The target is the N-acetylmuramoyl-L-alanine amidase XlyA from Bacillaceae.

Target sequence: MNLIETSDLTKYDASNEEVYHIVKKGDSVSGLAKAYGSTQVQIQQWNGLVDLSLIKVNQRLRVNEF

Starting nanobody, numbered sequentially along the chain: QVQLQESGGGLVQAGGSLRLSCAASGSTSSVFIMGWYRQAPGKEREQVAGIFNNGKTYYADSVKGRFTISRDNDTVYLQMNSLKPEDTAVYYCAAAALLPGSSDYTKTYWGQGTQVTVSS

Modelled complex:
Amino acid sequence: MNLIETSDLTKYDASNEEVYHIVKKGDSVSGLAKAYGSTQVQIQQWNGLVDLSLIKVNQRLRVNEF
Amino acid sequence: QVQLQESGGGLVQAGGSLRLSCAASGSTSSVFIMGWYRQAPGKEREQVAGIFNNGKTYYADSVKGRFTISRDNDTVYLQMNSLKPEDTAVYYCAAAALLPGSSDYTKTYWGQGTQVTVSS
């Protein structure tokens, strides 16, 4: 049993960075909000979206609070 | 209920400019973002720009540096410079408002659209 490297895993906390999701077929803002622990209005605000239902495949959306 | 009235569309030569206006009326107090979408024949409607109540702005990559969205009270403007034939579309004003009693549900209101045609 190896006890090393636990400290190295804690150094790579990505929670301090913006996370972007590339929209794929079947995605919805409500589903992304649930998956990333955000709200629909937050995603709307971070990305300047007026209509949440009009996202396009390959659109890059910020999905986390930073 | 929010009503949106667009104006300012028309025909312009490539390289030219147009300014679109969108006046919002009705129950506008819950509107927190307004913006512009466009739809060319045979294509999906796409967001071009948005502006929040606090003045923060967003642009699609295809229009950055050429289009400027601005707001004066309940009227939103889209200044379109360096127009290209690819910008030819019906442009729609849109507004999102929070539903009463909700912090996460919104309704989108739409104008009827104004045609922009850019000739080469």

All structures and binding changes described here are computed predictions, not experimental observations.

Problem: The first variant is p.Tyr58Phe/p.Thr106Ser. In the binder's CDR2, Tyr58 rests against target Trp46, Asn47 and Gly48 and hydrogen-bonds to the backbone of Gln45 and Trp46. In CDR3, Thr106 only grazes target Val41, Gln44 and Leu52. How does the variant compare with the starting design?

Solution: It is predicted to bind far better and becomes the baseline, the design on which further swaps are made. Phe58 keeps the packing without the hydrogen bonds, while Ser106 gains a hydrogen bond to target Gln44. Elsewhere, binder Phe32, Arg45 and Leu98 pick up target Gln45, Leu54 and Val41, respectively, while binder Gln47 lets go of target Leu49 and binder Asp104 of target Gln40. This variant alone cannot apportion the credit.

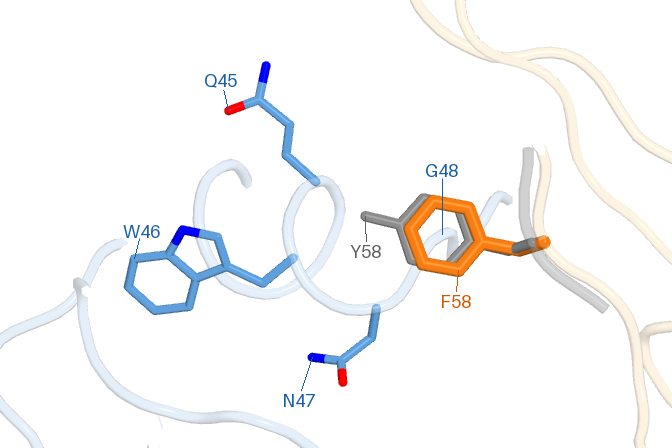
The p.Tyr58Phe swap, with the old side chain gray, the new one orange, and target Gln45, Trp46, Asn47 and Gly48 blue. These views use one predicted model apiece and draw its polar contacts as dashes; some don't hold up in repeat predictions, and the text doesn't count them.

Problem: The swap p.Ser103Asn enlarges a CDR3 residue that just brushes target Val41. What follows?

Solution: Predicted binding is about the same, and the baseline stays. Asn103 also just brushes the valine, probably too lightly for the exchange to matter.

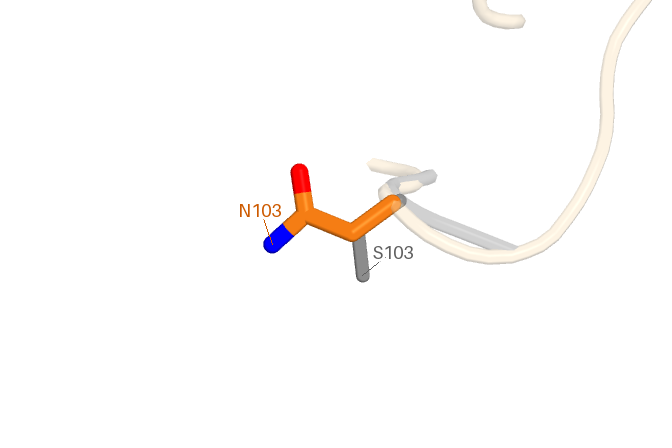
The p.Ser103Asn swap, with no target residue close enough to draw.

Problem: In CDR1, p.Phe32Ile replaces a ring lying against target Val41, Gln44 and Gln45. How does a branched aliphatic side chain compare?

Solution: The modelled interface fares about equally well, and the baseline keeps Phe32. Ile32 only skims target Val41 and Gln44, and packing is lost between binder Arg45 and target Leu54 and between binder Thr108 and target Val50. The contacts do not explain why these losses are tolerated.

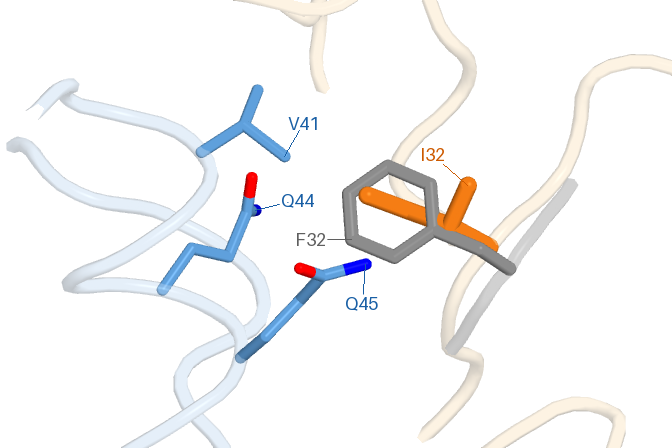
The p.Phe32Ile swap beside target Val41, Gln44 and Gln45.

Problem: The variant p.Ser103Ala/p.Ser106Val removes hydroxyls from CDR3, where Ser103 grazes target Val41 and Ser106 hydrogen-bonds to target Gln44. What is the effect?

Solution: The predicted loss is large, and neither swap is kept. The binder can no longer be placed reliably on the target. Valine's side chain cannot hydrogen-bond to the glutamine, a plausible cause, although Ala103 may contribute.

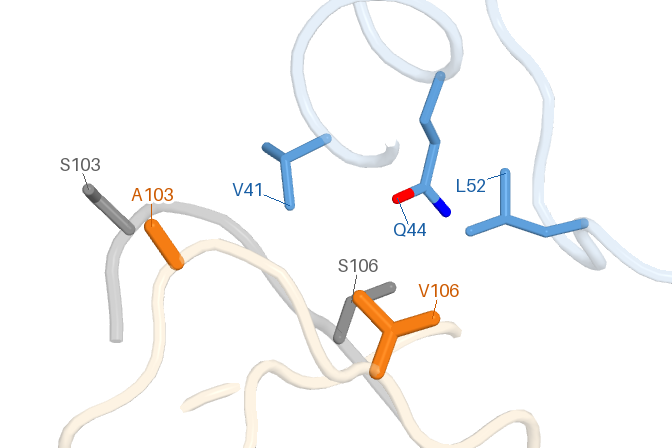
The p.Ser103Ala/p.Ser106Val swaps with target Val41, Gln44 and Leu52.

Problem: Consider p.Phe52Tyr/p.Ser106Arg. Phe52 in CDR2 sits against target Gln45 and Gly48, and binder Ser106 bonds to target Gln44. How do an added hydroxyl and a long cation fare?

Solution: This variant is expected to be a much weaker binder and is set aside. Its position on the target is uncertain. Arginine may be too long for the serine's place, but its effect is not separated from the tyrosine's.

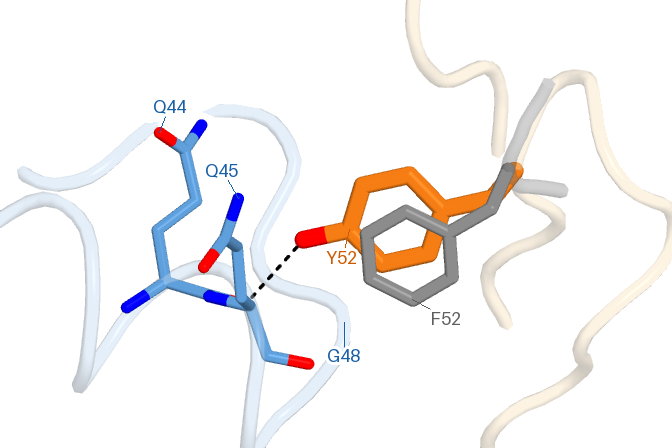
The p.Phe52Tyr swap near target Gln44, Gln45 and Gly48.

Problem: The swap p.Phe58Tyr returns the hydroxyl to the CDR2 ring that covers target Trp46, Asn47 and Gly48. What happens with binder Ser106 still present?

Solution: Predicted binding hardly changes, so Phe58 stays. Tyr58 leans on target Gly48 without recovering its original backbone hydrogen bonds. Because this variant differs from the start only by p.Thr106Ser, that swap appears to account for most of the first variant's gain.

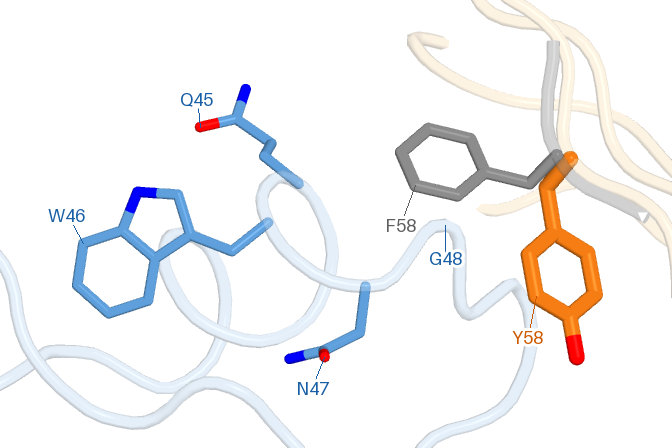
The p.Phe58Tyr swap with target Gln45, Trp46, Asn47 and Gly48.

Problem: In p.Phe52Tyr/p.Phe58Tyr, two CDR2 rings gain hydroxyls. Phe52 contacts target Gln45 and Gly48, and Phe58 spans target Trp46 to Gly48. Which way does the prediction go?

Solution: The variant is predicted to bind worse, leaving the baseline in place. Tyr52 retains its packing and adds a hydrogen bond to the backbone of target Gln45, but Tyr58 scarcely reaches target Asn47 and Gly48. Since Tyr58 alone is neutral, the cost probably comes from Tyr52 or from the pairing.

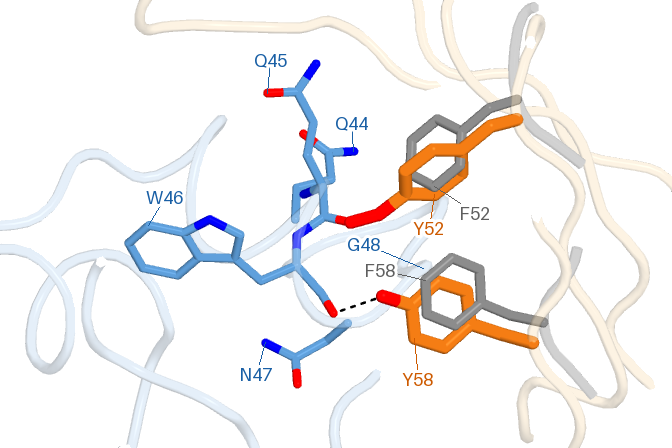
The p.Phe52Tyr/p.Phe58Tyr swaps along target Gln44 through Gly48.

Problem: The variant p.Gly35Ser/p.Phe58Val enlarges a CDR1 glycine in faint contact with target Val50 and shrinks the side chain over target Trp46 to Gly48. What results?

Solution: The modelled interface deteriorates sharply, and both swaps are dropped. No dependable arrangement of the complex emerges. Serine might crowd target Val50, or valine might be too short to replace the ring; the two possibilities are not separated.

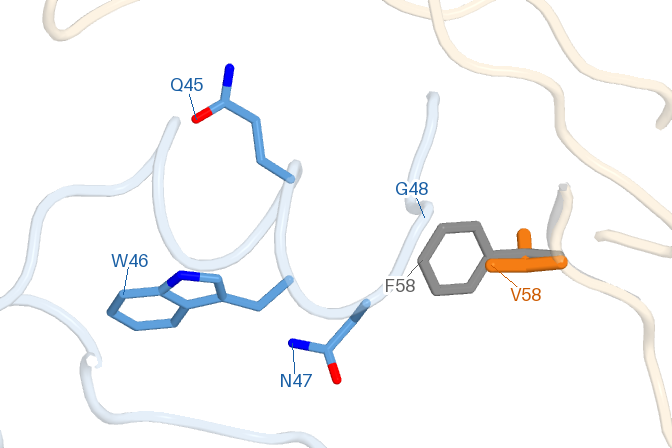
The p.Phe58Val swap, laid onto the earlier design's pose, with target Gln45 through Gly48.

Problem: Take p.Phe58Asp/p.Asp104Ile. Binder Phe58 covers target Trp46 to Gly48, while Asp104 in CDR3 touches target Thr39 and shares a backbone-to-backbone hydrogen bond with target Val41. What does relocating the negative charge do?

Solution: The pair is predicted to diminish binding and is not adopted. Ile104 preserves the aspartate's contacts, whereas Asp58 makes only glancing contact with target Asn47 and Gly48. Lost ring packing is a reasonable explanation, though neither swap is tested alone.

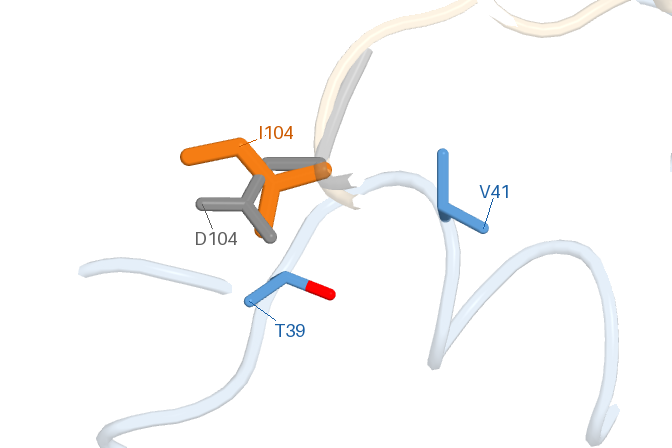
The p.Asp104Ile swap beside target Thr39 and Val41.

Problem: The swap p.Lys56Arg alters a residue in the binder's CDR2 that has no persistent target contact. Does the choice of cation matter?

Solution: There is a predicted gain, and Arg56 joins the baseline. It hydrogen-bonds to the backbone of target Gln45. Its broad guanidinium group may reach that backbone more readily than lysine's amine does.

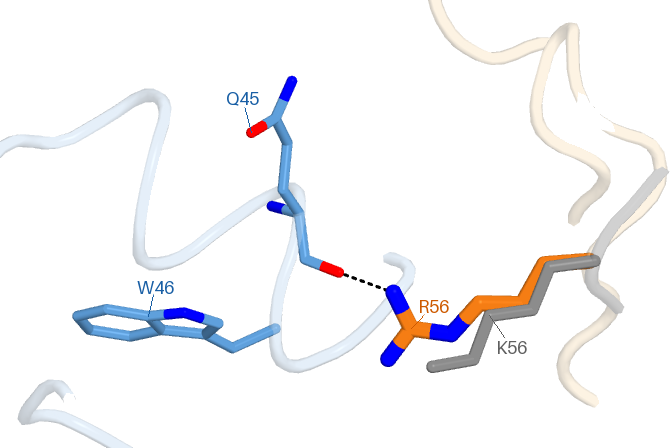
The p.Lys56Arg swap with target Gln45 and Trp46.

Problem: In CDR3, p.Ser102Asp puts an acid at another position lacking any lasting contact with the target. What is expected?

Solution: The variant is predicted to bind worse, so Ser102 remains. Asp102 finds no steady partner on the target either, and contacts therefore do not explain the loss. An effect on charge balance or loop shape is possible.

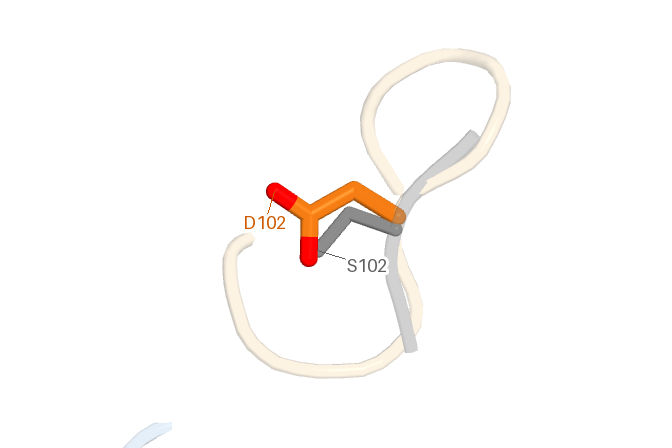
The p.Ser102Asp swap, with no target residue near enough to show.

Problem: The CDR1 swap p.Ile33Arg replaces a side chain that nestles against target Gly48 and Val50. How does arginine do here?

Solution: It is predicted to diminish binding greatly, and Ile33 is retained. How this variant would sit on the target is unclear. A long, charged side chain probably suits the glycine and valine surface much less than a compact hydrophobic one.

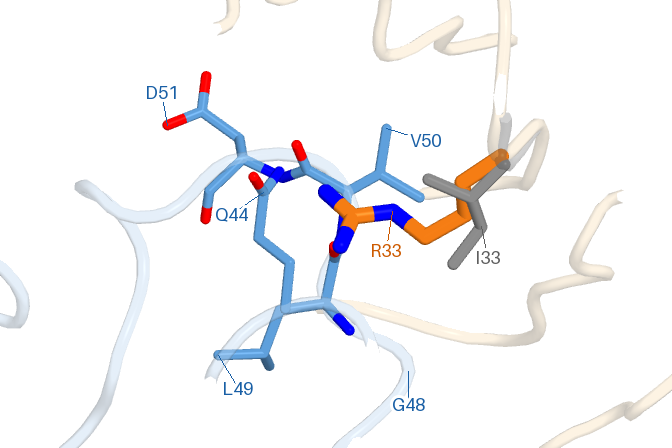
The p.Ile33Arg swap, laid onto the earlier design's pose, with target Gln44 and Gly48 through Asp51.

Problem: With p.Ser106Tyr, the CDR3 residue that hydrogen-bonds to target Gln44 carries its hydroxyl on a ring. What is the outcome?

Solution: A far weaker binder is expected, so the serine stays. The complex has no trustworthy modelled geometry. A hydroxyl alone seems insufficient, perhaps because tyrosine holds it much farther out and needs more room.

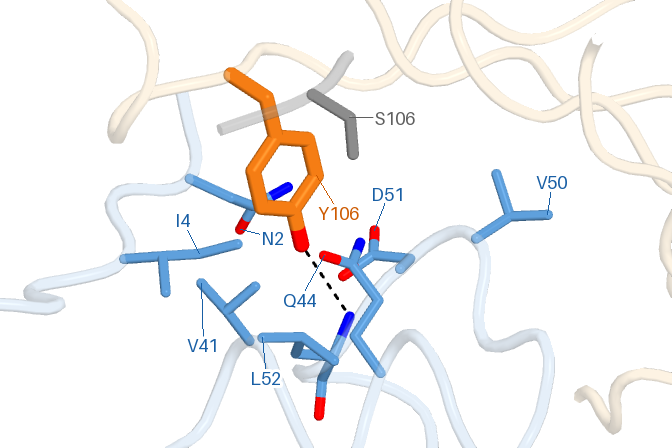
The p.Ser106Tyr swap among target residues including Val41, Gln44, Val50, Asp51 and Leu52.

Problem: The swap p.Phe52Leu trades the CDR2 ring against target Gln45 and Gly48 for a smaller hydrophobic group. How does the interface respond?

Solution: The modelled interface improves, and this variant becomes the baseline. Binder Leu52 keeps the packing against target Gln45 but not Gly48, and binder Arg56 loses its hydrogen bond to the Gln45 backbone. Contacts alone do not explain the gain, though leucine may fit with less strain.

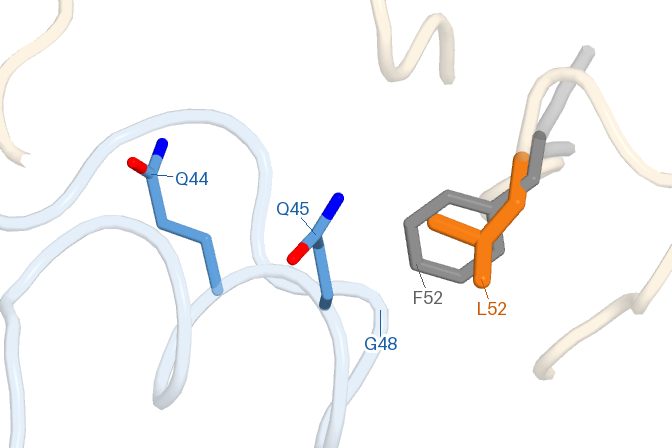
The p.Phe52Leu swap beside target Gln44, Gln45 and Gly48.

Problem: At the base of CDR3, p.Ala94Arg replaces a small residue that touches target Val50, next to the acidic Asp51. What does a positive charge do here?

Solution: The variant is predicted to bind far worse, and Ala94 stays. Arg94 still touches target Val50 and forms a salt bridge with Asp51, against which binder Tyr37 now packs. However, binder Trp110 loses its hydrogen bond and packing with Asp51, and the salt bridge from binder Glu46 to target Lys56 disappears. Accommodating arginine apparently costs more than its new ion pair returns.

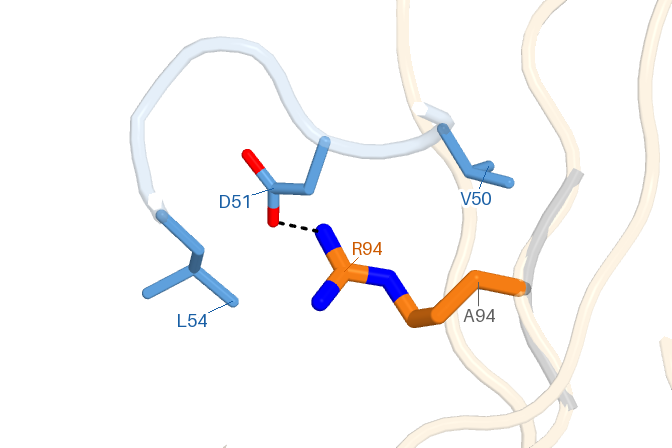
The p.Ala94Arg swap, with the old binder laid onto the new pose, near target Val50, Asp51 and Leu54.

Problem: The variant p.Leu52Phe/p.Phe58Tyr restores two starting CDR2 residues. In the baseline, Leu52 contacts target Gln45, and Phe58 covers target Trp46 to Gly48. How does the combination compare?

Solution: It brings a large predicted loss and is not carried forward. Phe52 regains target Gly48 and binder Arg56 bonds to the backbone of target Gln45 again, but Tyr58 lacks the packing against target Trp46. Undoing the leucine swap likely contributes. Since Tyr58 is neutral in an earlier baseline, the size of the loss suggests that these neighboring positions influence one another.

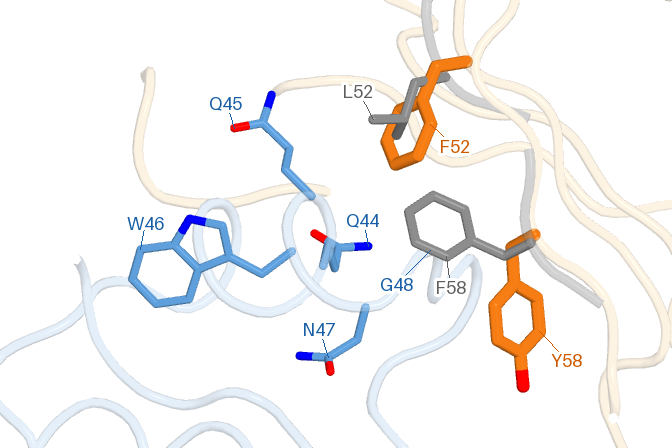
The p.Leu52Phe/p.Phe58Tyr swaps along target Gln44 through Gly48.

Problem: The swap p.Ser106His offers a polar ring in place of the CDR3 serine bonded to target Gln44. What happens?

Solution: The modelled interface deteriorates, and the baseline holds. His106 keeps the hydrogen bond and presses against target Gln44 and Leu52. Binder Gln47, Arg56 and Thr57 gain contacts with target Leu3, Glu5 and Thr6, respectively. Yet binder Leu98 loses its packing and Asp104 its backbone bond with target Val41, and binder Tyr105 leaves target Gln40. The larger side chain may push CDR3 out of position.

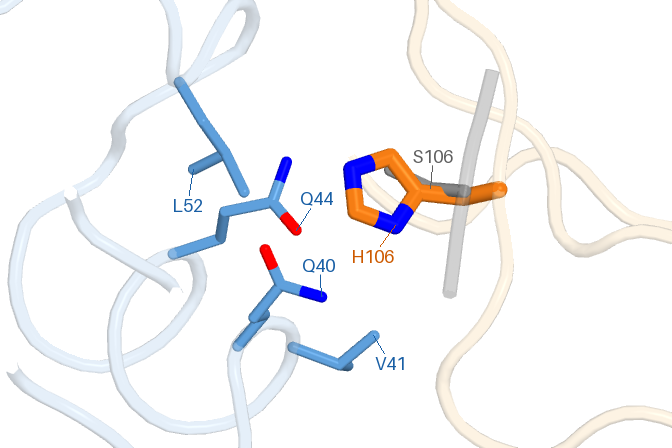
The p.Ser106His swap, with the old binder laid onto the new pose, near target Gln40, Val41, Gln44 and Leu52.

The best design overall is p.Phe52Leu/p.Lys56Arg/p.Tyr58Phe/p.Thr106Ser. It is predicted to bind far better than the start, with a confidently modelled interface.

Final sequence: QVQLQESGGGLVQAGGSLRLSCAASGSTSSVFIMGWYRQAPGKEREQVAGILNNGRTFYADSVKGRFTISRDNDTVYLQMNSLKPEDTAVYYCAAAALLPGSSDYSKTYWGQGTQVTVSS

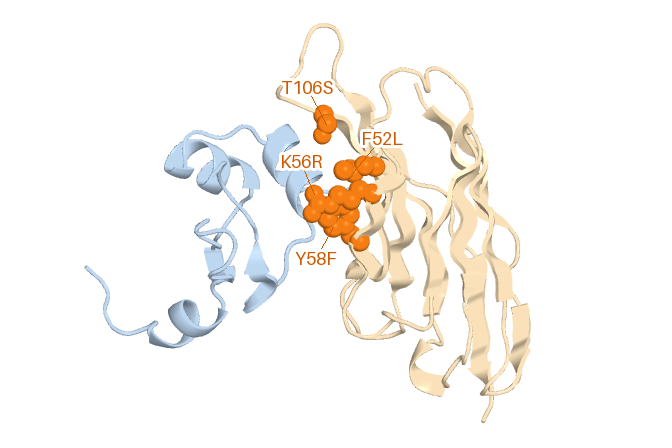
The final complex, with the target pale blue, the binder pale orange and side chains that differ from the start as orange spheres.

Against the target's helical stretch around Val41, Gln44 and Gln45, the predictions favor a small hydrogen-bonding residue at binder position 106. Serine reaches target Gln44 while binder Leu98, Asp104 and Tyr105 stay seated on target Thr39 to Val41. In CDR2, they favor leucine at 52, arginine at 56 and an aromatic ring at 58, with phenylalanine the safest choice over target Trp46 to Gly48.

Around target Val50, the predictions favor compact nonpolar side chains, namely binder Ile33 and Ala94. The surrounding framework contacts appear worth preserving: binder Tyr37 and Trp110 at target Asp51 and Leu54, binder Gln47 on the backbone of target Gly48 and Val50, and binder Glu46 paired with target Lys56.

Binder positions 32 and 103 tolerate isoleucine and asparagine, respectively. The predictions disfavor larger residues at 106, arginine at 33 or 94, aspartate at 102, and the tested combinations that remove the ring at 58 or put tyrosine at 52. A new hydrogen bond or salt bridge does not ensure a predicted gain, particularly when neighboring contacts are lost along the way.